# Fitting an antibody to cytochrome c-551

This site on cytochrome c-551 poses a mixed chemical problem. Its loops are rich in proline and glycine, so a binder must cover nonpolar surface while accommodating exposed backbone and nearby charges. All structures and changes in binding described here come from computation, not experiment.

Target sequence: MKKILIPMLALGGALAMQPALAQDGEALFKSKPCAACHSVDTKMVGPALKEVAAKNAGVEGAADTLALHIKNGSQGVWGPIPMPPNPVTEEEAKILAEWVLSLK

Starting antibody Fv: VH: QVQLQQSGPRLVRPSQTLSLTCAISGDSGDSFVQAWSWIRQSPSRGLEWLGRTLFVGQWYNDYAVSVKSRITVNPDTSRNQFTLQLNSVTPEDTALYYCARENFVDEDLYAEYWGQGTLVTVSS VL: QSALTQPASVSGSPGQSITISCTGTSSDIGRYDDVSWYQQHPDKAPKVLLYDVSKRPSGVSSRFSGSKSGNTASLTISGLQAEDQADYHCSSPASGVETVFGGGTKLTVL

This is the structural model for those sequences.
């Protein structure tokens, strides 16, 4: 008899997707040195993250640009104080960027 | 209680390098952002920001476009000092030179503490 | 040539209010909300009066106030006193990393 049902095991491989980028980004934010300079609601050394999200709303390519700034650093975007390069991978920088841009 | 004391020559010949030192006292150095700048003043140009050395995780040096090809500002943390070097000076560089300690507030900087000023004449 | 434009001089009588303007561009005052104002008495280093457009450091009189609209910032001094006679300078970040100053305003108290 050849009634073979292997659907769940093959579909189970799709569980490797990262379903909640916004939630993963918040955890990365708290685990990295980001909070020394940023908060969600208020300015500190750097801009409030909601302000970053608002300024980039509707901007094409904003996630990629922000990820590059997070990984490599930036200066002059918000004022003369730079954001130094952060100890993150390209993937972590993208997760953080997507999370920041999701803030309302 | 931050105090800034300047030292350096008052007369420099054209084409030479102007070198000034700013000694800092009363600053613990514990601030996450540390910033120092050089500003000069002349009757014809008023106050003119020349450059800044800034620490936030690493050192950054920023210079005014007008002098960028000739200027260096360097921290000397071992002596609690920072320096200005301005190469290839001309009589147009004659001015009263100030160093300043910039205070950080809400992603911005302003010059809160100033040195006493050094009048530098560039002349033959 | 200062990047920011101020009137060369202003005058007022004791007790009056005066306003000193500082006009820049969309690359400095129009871009950042970080205007600072400095008072300078003769033979003295400048002293900060205002930062962040309108905030006063500890020890600065509430007679000094600041505002900004578009590319123009203003310093207002109320209740003029003889010791207010001095030079006044505005500054702002500019695009990139620079700090730019105004040309300065000489205030005479008559």
């Amino acid at each position: 008899m050849k009634k073979i049902l292997i659907p769940m095991l093959a579909l189970g491989g799709a569980l490797a997707m990262q379903p909640a980028l916004a939630q993963d980004g918040e955890a990365l934010f708290k685990s990295k040195p980001c909070a020394a300079c940023h908060s969600v609601d208020t300015k500190m050394v750097g801009p409030a993250l909601k302000e970053v999200a608002a300024k980039n709303a509707g901007v094409e390519g904003a996630a990629d640009t922000l990820a590059l700034h997070i990984k490599n650093g930036s200066q002059g975007v918000w004022g003369p104080i730079p954001m130094p390069p952060n100890p993150v991978t390209e993937e972590e920088a993208k997760i953080l960027a997507e999370w920041v841009l999701s803030l309302k | 209680q931050v105090q800034l004391q300047q030292s350096g020559p008052r007369l420099v010949r054209p084409s030479q390098t102007l070198s000034l030192t700013c000694a800092i006292s009363g600053d613990s150095g514990d601030s996450f952002v540390q910033a120092w700048s050089w500003i000069r003043q002349s009757p014809s140009r008023g106050l003119e920001w020349l450059g800044r050395t800034l620490f936030v995780g690493q050192w950054y040096n920023d210079y005014a476009v007008s002098v960028k090809s000739r200027i260096t500002v360097n921290p000397d943390t071992s002596r609690n000092q920072f320096t200005l070097q301005l190469n290839s000076v001309t009589p147009e560089d004659t001015a009263l030179y100030y160093c300043a300690r910039e205070n950080f507030v809400d992603e911005d900087l302003y010059a809160e503490y100033w040195g006493q000023g050094t009048l530098v004449t560039v002349s033959s | 040539q200062s990047a920011l434009t101020q009137p060369a001089s202003v005058s007022g009588s004791p007790g009056q209010s005066i306003t000193i303007s500082c006009t820049g561009t969309s690359s400095d005052i129009g871009r950042y909300d970080d205007v600072s104002w400095y008072q300078q008495h003769p033979d003295k280093a400048p002293k900060v009066l205002l930062y962040d457009v309108s905030k006063r450091p500890s020890g600065v009189s509430s007679r000094f106030s600041g505002s900004k609209s578009g590319n123009t910032a203003s310093l207002t001094i109320s209740g003029l006193q003889a010791e207010d006679q001095a030079d006044y300078h505005c500054s702002s970040p500019a695009s990139g990393v620079e700090t730019v100053f105004g040309g300065g305003t000489k205030l005479t108290v008559l």

Binder residues are marked HC (heavy chain) or LC (light chain), and unmarked residues belong to the target. Numbering is sequential along each chain.

At the start, HC Phe32 and HC Val33 cover Ala36, Cys37 and Val45, while the second heavy-chain loop meets Pro82. The third spans Lys43 to Pro47 and reaches Pro80 and Ile81, and the light chain lies along Gln75 to Pro80. Each round mutates the incumbent, the best design so far, and mutations carry forward only if the variant replaces it.

## Round 1: HC L54I, LC R31S, LC G96A

What do these mutations across both chains do?

Prediction: Binding is about the same, and the start remains the incumbent. HC Ile54 adds Ile81 to its Pro82 contact, and LC Ala96 settles against Gly76. However, LC Ser31 lacks the arginine's hydrogen bond to the Gly76 backbone, and LC Tyr32 loses its own. Gains and losses may cancel.

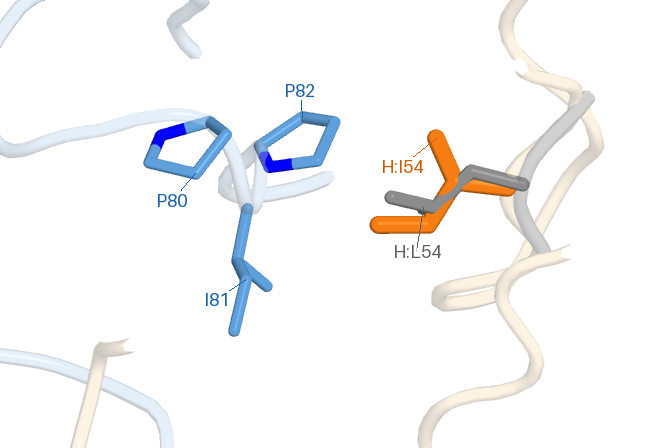
HC L54I is shown near Pro80, Ile81 and Pro82, with the old side chain gray, the new one orange and target residues blue. Dashes in these pictures mark polar contacts in a single prediction; the text goes by what most predictions agree on, which may be fewer bonds.

## Round 2: HC E107Y

How does tyrosine compare with glutamate in the third heavy-chain loop?

Prediction: The variant scores far above the start and becomes the incumbent. HC Glu107 sits close to Glu51, another negative charge. Tyrosine instead hydrogen-bonds to Glu51 and reaches Trp78, keeping the contacts with Lys43, Gly46 and Pro47 and the backbone hydrogen bond with Met44. Relieved repulsion and a fuller fit probably both contribute.

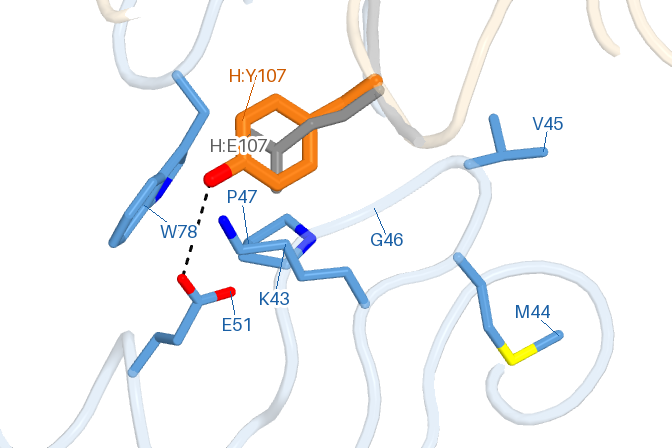
HC E107Y is shown with Lys43, Met44, Pro47, Glu51 and Trp78.

## Round 3: HC F104E, HC Y107F, LC R31A

What follows from adding an acid while removing a hydroxyl and an arginine?

Prediction: Modelled binding is far weaker, so the incumbent stays. HC Phe107 keeps the ring contacts but cannot hydrogen-bond to Glu51. HC Glu104 puts a charge against nonpolar Val45 and Ile81, and the light chain loses its hydrogen bonds to Gly76. Any of these could be costly.

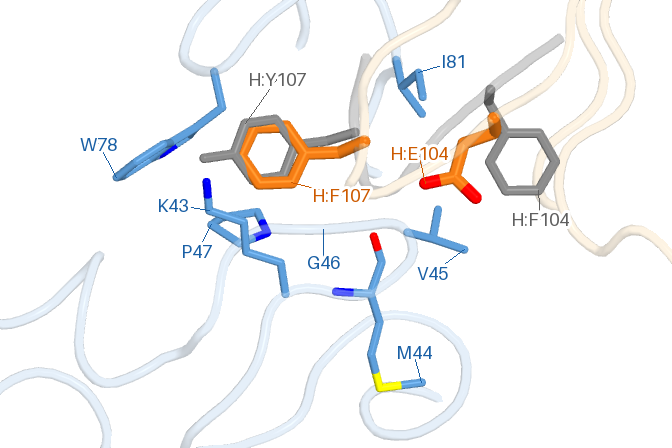
HC Y107F and HC F104E appear with Val45, Pro47, Trp78 and Ile81.

## Round 4: HC Y60I, HC Y107R

What if two tyrosines become isoleucine and arginine?

Prediction: This pair scores far below the incumbent and is dropped. It removes the ring touching Pro82 and the one linking Glu51 and Trp78. The variant cannot be placed reliably on the target, so its contacts are unknown.

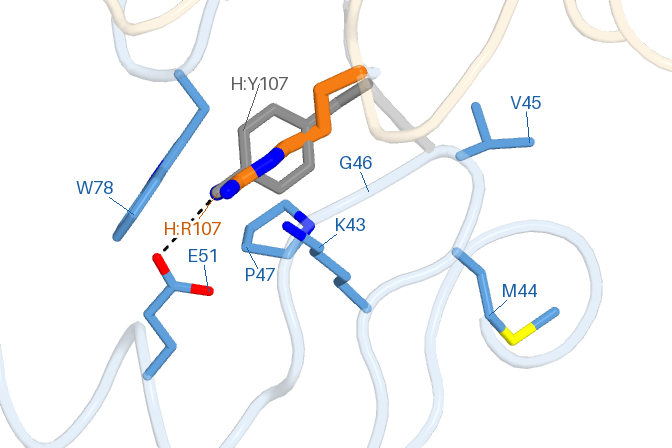
HC Y107R is shown with Lys43, Glu51 and Trp78.

## Round 5: HC G57L

How does a side chain at this glycine in the second heavy-chain loop fare?

Prediction: Computed binding is weaker, and the incumbent holds. Leucine reaches Pro84, whereas glycine has no lasting contact, and HC Asp106 trades packing for a salt bridge with Lys43. Yet HC Tyr107 loses its backbone bond with Met44, and LC Tyr32 leaves Trp78. These distant losses may outweigh the gains.

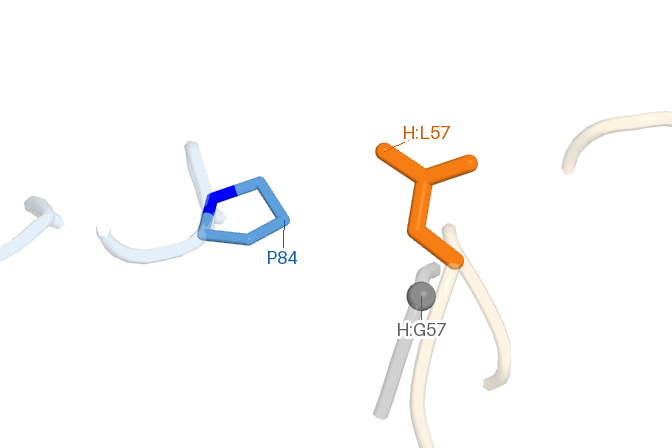
HC G57L is shown with Pro84.

## Round 6: LC V97N

Does polarity matter at this position in the third light-chain loop?

Prediction: The variant scores about level with the incumbent and is not kept. Asparagine preserves valine's contact with Gln75 and adds a hydrogen bond to it. That bond may only repay the cost of taking both amides out of water.

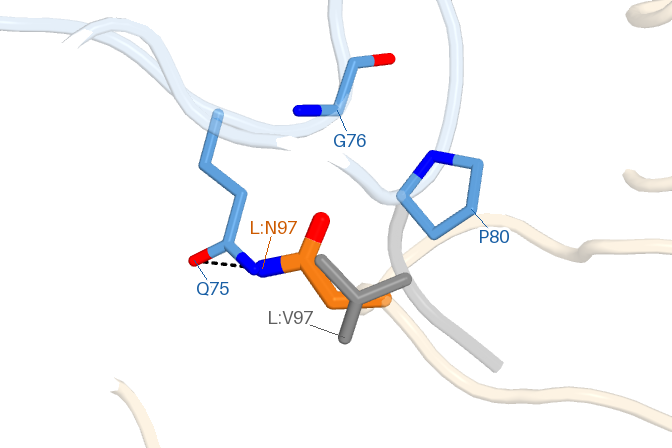
LC V97N appears with Gln75, Gly76 and Pro80.

## Round 7: HC Y107V

What happens when a short, branched side chain replaces the ring?

Prediction: Valine scores below tyrosine, which stays. The Met44 backbone bond and the contacts with Gly46 and Pro47 survive, but those with Lys43, Glu51 and Trp78 disappear. Valine seems to lack both the reach and the polar group this spot favors.

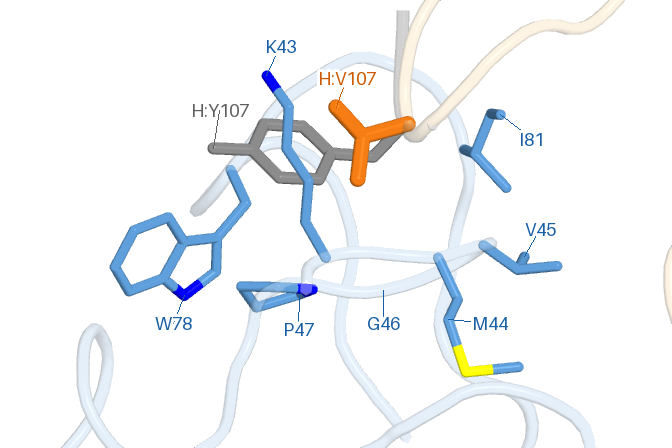
HC Y107V is shown with Met44, Gly46, Pro47 and Trp78.

## Round 8: HC D106I

How does a nonpolar residue compare with aspartate beside Lys43?

Prediction: Expected binding is far weaker, so aspartate is retained. Both residues touch Lys43, and the only contact lost is between HC Leu54 and Ile81, which hardly explains so large a drop. Lost charge attraction to the lysine is a plausible cause.

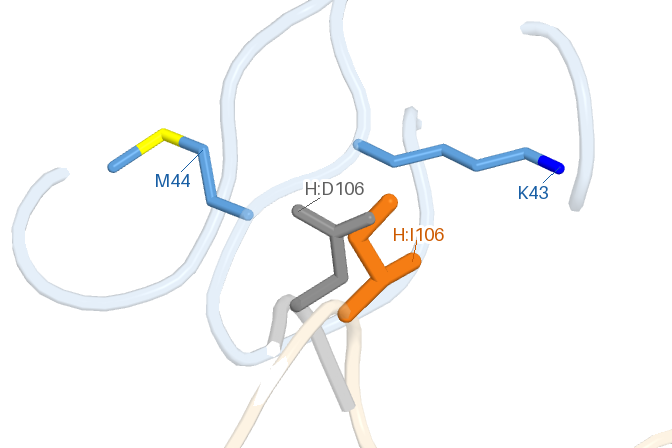
HC D106I appears with Lys43 and Met44.

## Round 9: HC Y107Q, HC D108H

What comes of mutating these neighbors together?

Prediction: The design scores below the incumbent and is set aside. HC Gln107 retains most of tyrosine's contacts but misses Glu51 and Trp78. HC residue 108 stays marginal, grazing Lys43 instead of Ile81, while HC Asp106 loses its Lys43 contact. The two mutations' effects cannot be separated.

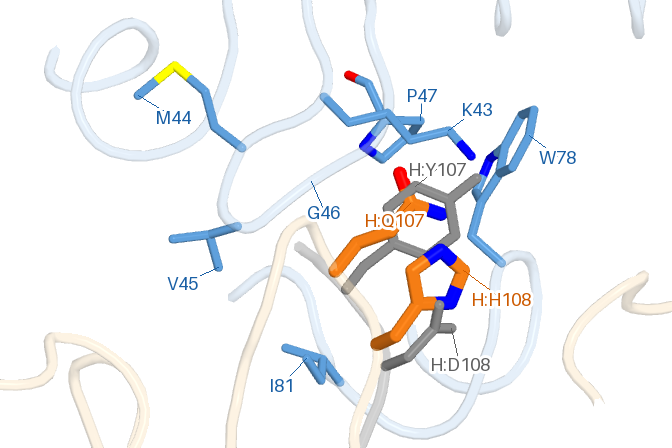
HC Y107Q and HC D108H are shown with Lys43, Pro47, Trp78 and Ile81.

## Round 10: HC L54F, HC L109F, LC G96L

How does the interface respond to larger nonpolar side chains?

Prediction: Modelled binding is far weaker, leaving the incumbent in place. The original leucines together cover Pro80 to Pro82, and LC Gly96 skims Gly76 and Gly79. Crowding is possible, but the variant yields no dependable structure of the complex to check.

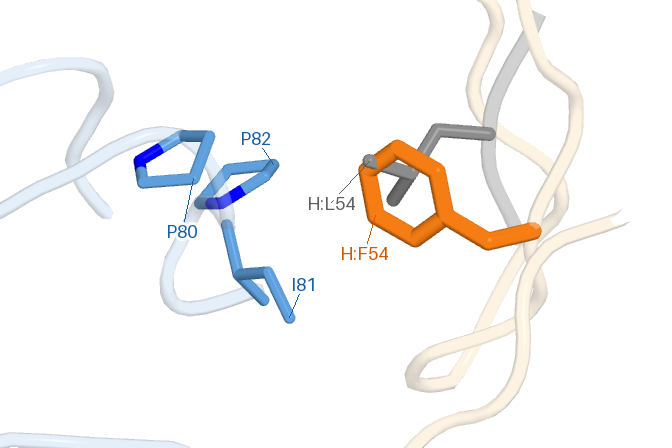
HC L54F appears with Pro80, Ile81 and Pro82.

## Round 11: HC G57L, HC F104P, LC P93F

What does redistributing bulk among three loops do?

Prediction: The combination scores above the incumbent and replaces it. HC Leu57 meets Pro84 and LC Phe93 meets Pro80, where neither predecessor holds a steady contact. HC Pro104 gives up the ring's contact with Val45 and only brushes Ile81. Covering the target's prolines may help, but HC G57L alone scores lower, so the gain appears to need one or both companions.

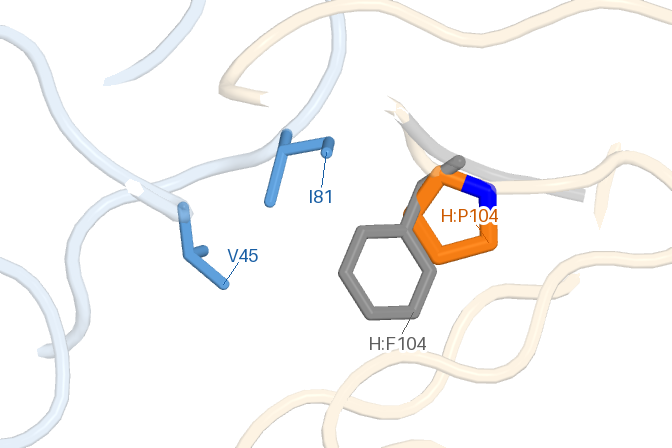
HC F104P is shown with Val45 and Ile81.

## Round 12: HC F32I, HC V56M, LC Y32F

What is the effect of these nonpolar replacements?

Prediction: Computed binding is essentially unchanged, and none is kept. HC Ile32 holds Val45 but loses Cys37, and HC Met56 trades Pro82 for Pro84. LC Phe32 still touches Val77 and Trp78 but lacks tyrosine's hydrogen bonds to Lys55 and the Val77 backbone. The contacts do not explain why these losses are tolerated.

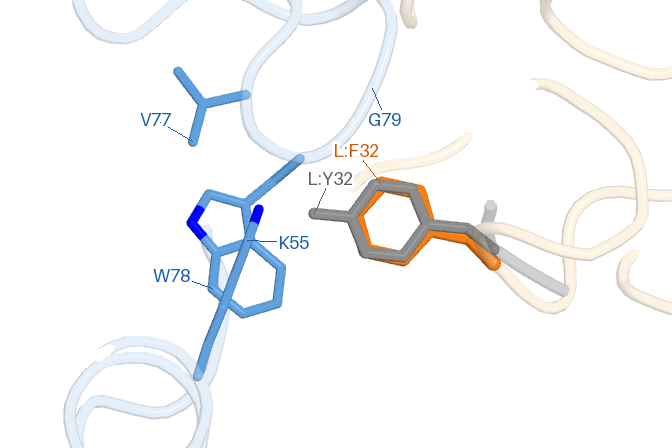
LC Y32F appears with Lys55, Val77, Trp78 and Gly79.

## Round 13: HC Y107N

How does a small amide compare with tyrosine?

Prediction: The two score about alike, so tyrosine stays. Asparagine loses Lys43 and Glu51 but keeps Met44, Gly46 and Pro47, and it hydrogen-bonds to the Trp78 backbone. HC Asp106 gains a backbone bond with Met44 and LC Asp52 a salt bridge with Lys43, although LC Asp33 nears the like-charged Glu51. The new polar bonds may compensate for the missing ring.

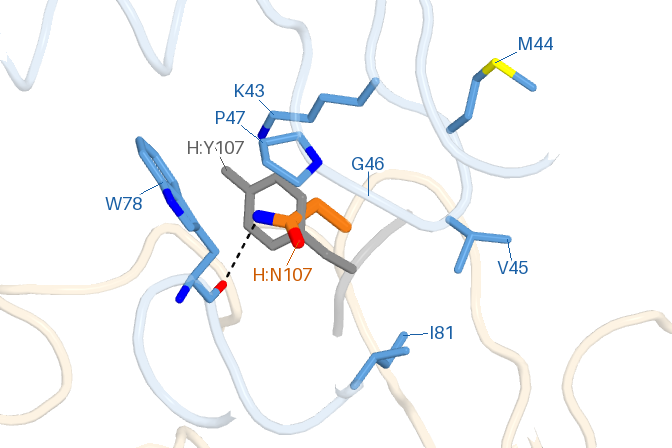
HC Y107N is shown with Met44, Gly46, Pro47 and Trp78.

## Round 14: HC L109F, LC V97N

What happens when a ring facing Pro80 accompanies the light-chain asparagine?

Prediction: This variant falls far below the incumbent and is discarded. HC Phe109 touches Pro80 and Ile81 as leucine does, but HC Leu54 loses Ile81. LC Asn97 again hydrogen-bonds to Gln75. Since LC V97N alone is neutral in round 6, a poorly fitting ring is the likelier cause.

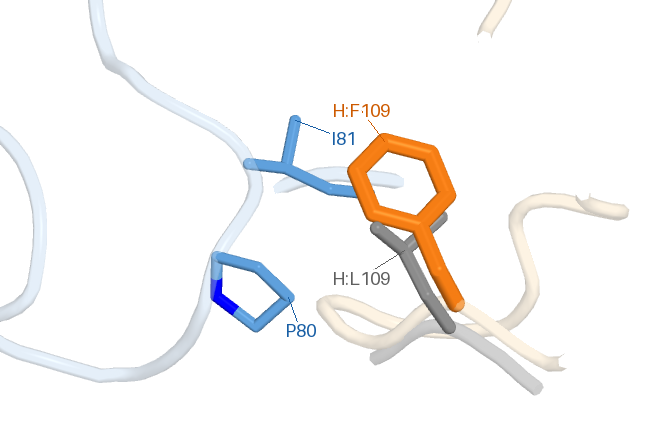
HC L109F appears with Pro80 and Ile81.

## Round 15: HC Y107R, LC F93S, LC S95T

How does a positive charge near Glu51 fare alongside two light-chain mutations?

Prediction: Binding is expected to be weaker, and the incumbent stands. HC Arg107 forms a salt bridge with Glu51 but approaches positive Lys43 and leaves Gly46 and Pro47. LC Ser93 scarcely reaches Pro80, and LC Thr95 loses a faint contact with Gly76. Repulsion and lost packing may outweigh the charge pairing.

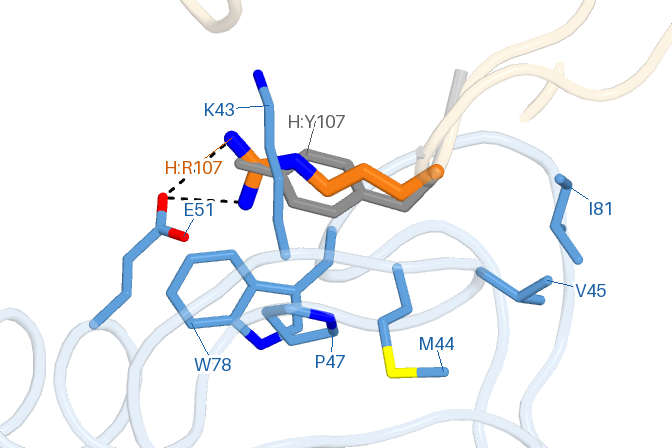
HC Y107R is shown with Lys43, Met44, Glu51 and Trp78.

## Round 16: HC F32M, LC V97N

What does methionine in the first heavy-chain loop do alongside the light-chain asparagine?

Prediction: Modelled binding is stronger, and both mutations are kept. HC Met32 adds Ala36 to the Cys37 and Val45 contacts, and LC Asp34 now meets Pro80. LC Asn97 only grazes Gln75 and Gly76, whereas valine rests against Gln75. Flexible methionine may fit its patch more closely, though it is not tested alone.

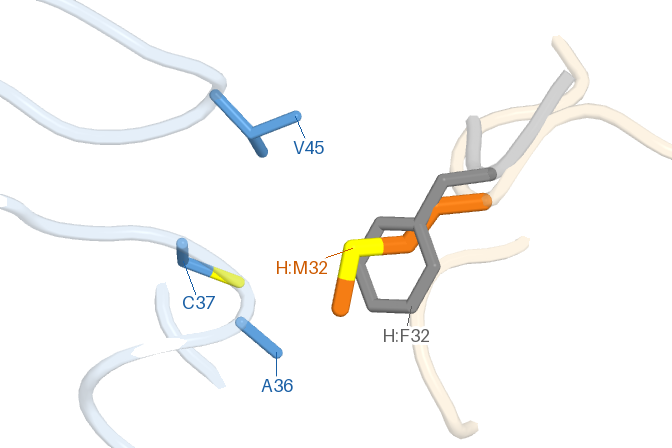
HC F32M appears with Ala36, Cys37 and Val45.

## What the target wants

The best design comes from round 16 and carries HC F32M, G57L, F104P and E107Y with LC P93F and V97N. Its predicted binding is far stronger than the start's, and its interface is modelled with confidence.

Final sequence: VH: QVQLQQSGPRLVRPSQTLSLTCAISGDSGDSMVQAWSWIRQSPSRGLEWLGRTLFVLQWYNDYAVSVKSRITVNPDTSRNQFTLQLNSVTPEDTALYYCARENPVDYDLYAEYWGQGTLVTVSS VL: QSALTQPASVSGSPGQSITISCTGTSSDIGRYDDVSWYQQHPDKAPKVLLYDVSKRPSGVSSRFSGSKSGNTASLTISGLQAEDQADYHCSSFASGNETVFGGGTKLTVL

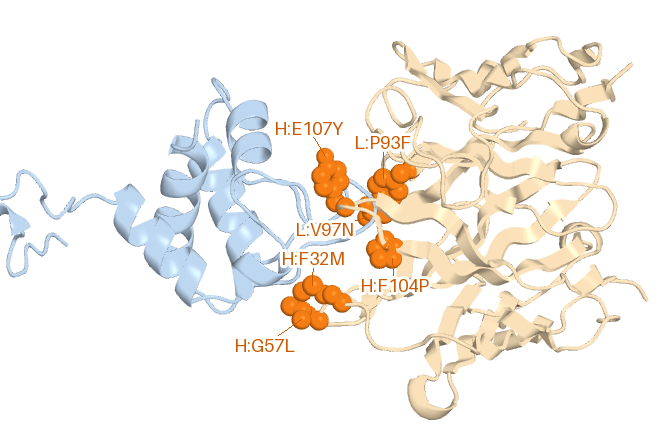
The final complex shows the target in pale blue, the binder in pale orange and side chains that differ from the start as orange spheres.

At HC 107, the predictions favor an uncharged side chain that makes a hydrogen bond. Tyrosine does so with Glu51 while lying against Trp78, and asparagine scores similarly with a bond to the Trp78 backbone. Next door, they favor HC Asp106 beside Lys43.

They also favor nonpolar cover along Pro80 to Pro84, supplied by HC Leu54, HC Val56, HC Tyr60 and HC Leu109. HC Leu57 and LC Phe93 extend that cover, and HC Met32 fills the patch around Cys37, although these three are supported only in combinations.

The predictions argue against glutamate or valine at HC 107, isoleucine at HC 106 and, probably, phenylalanine at HC 109. They also caution against trusting one new contact or hydrogen bond without checking what the rest of the interface loses.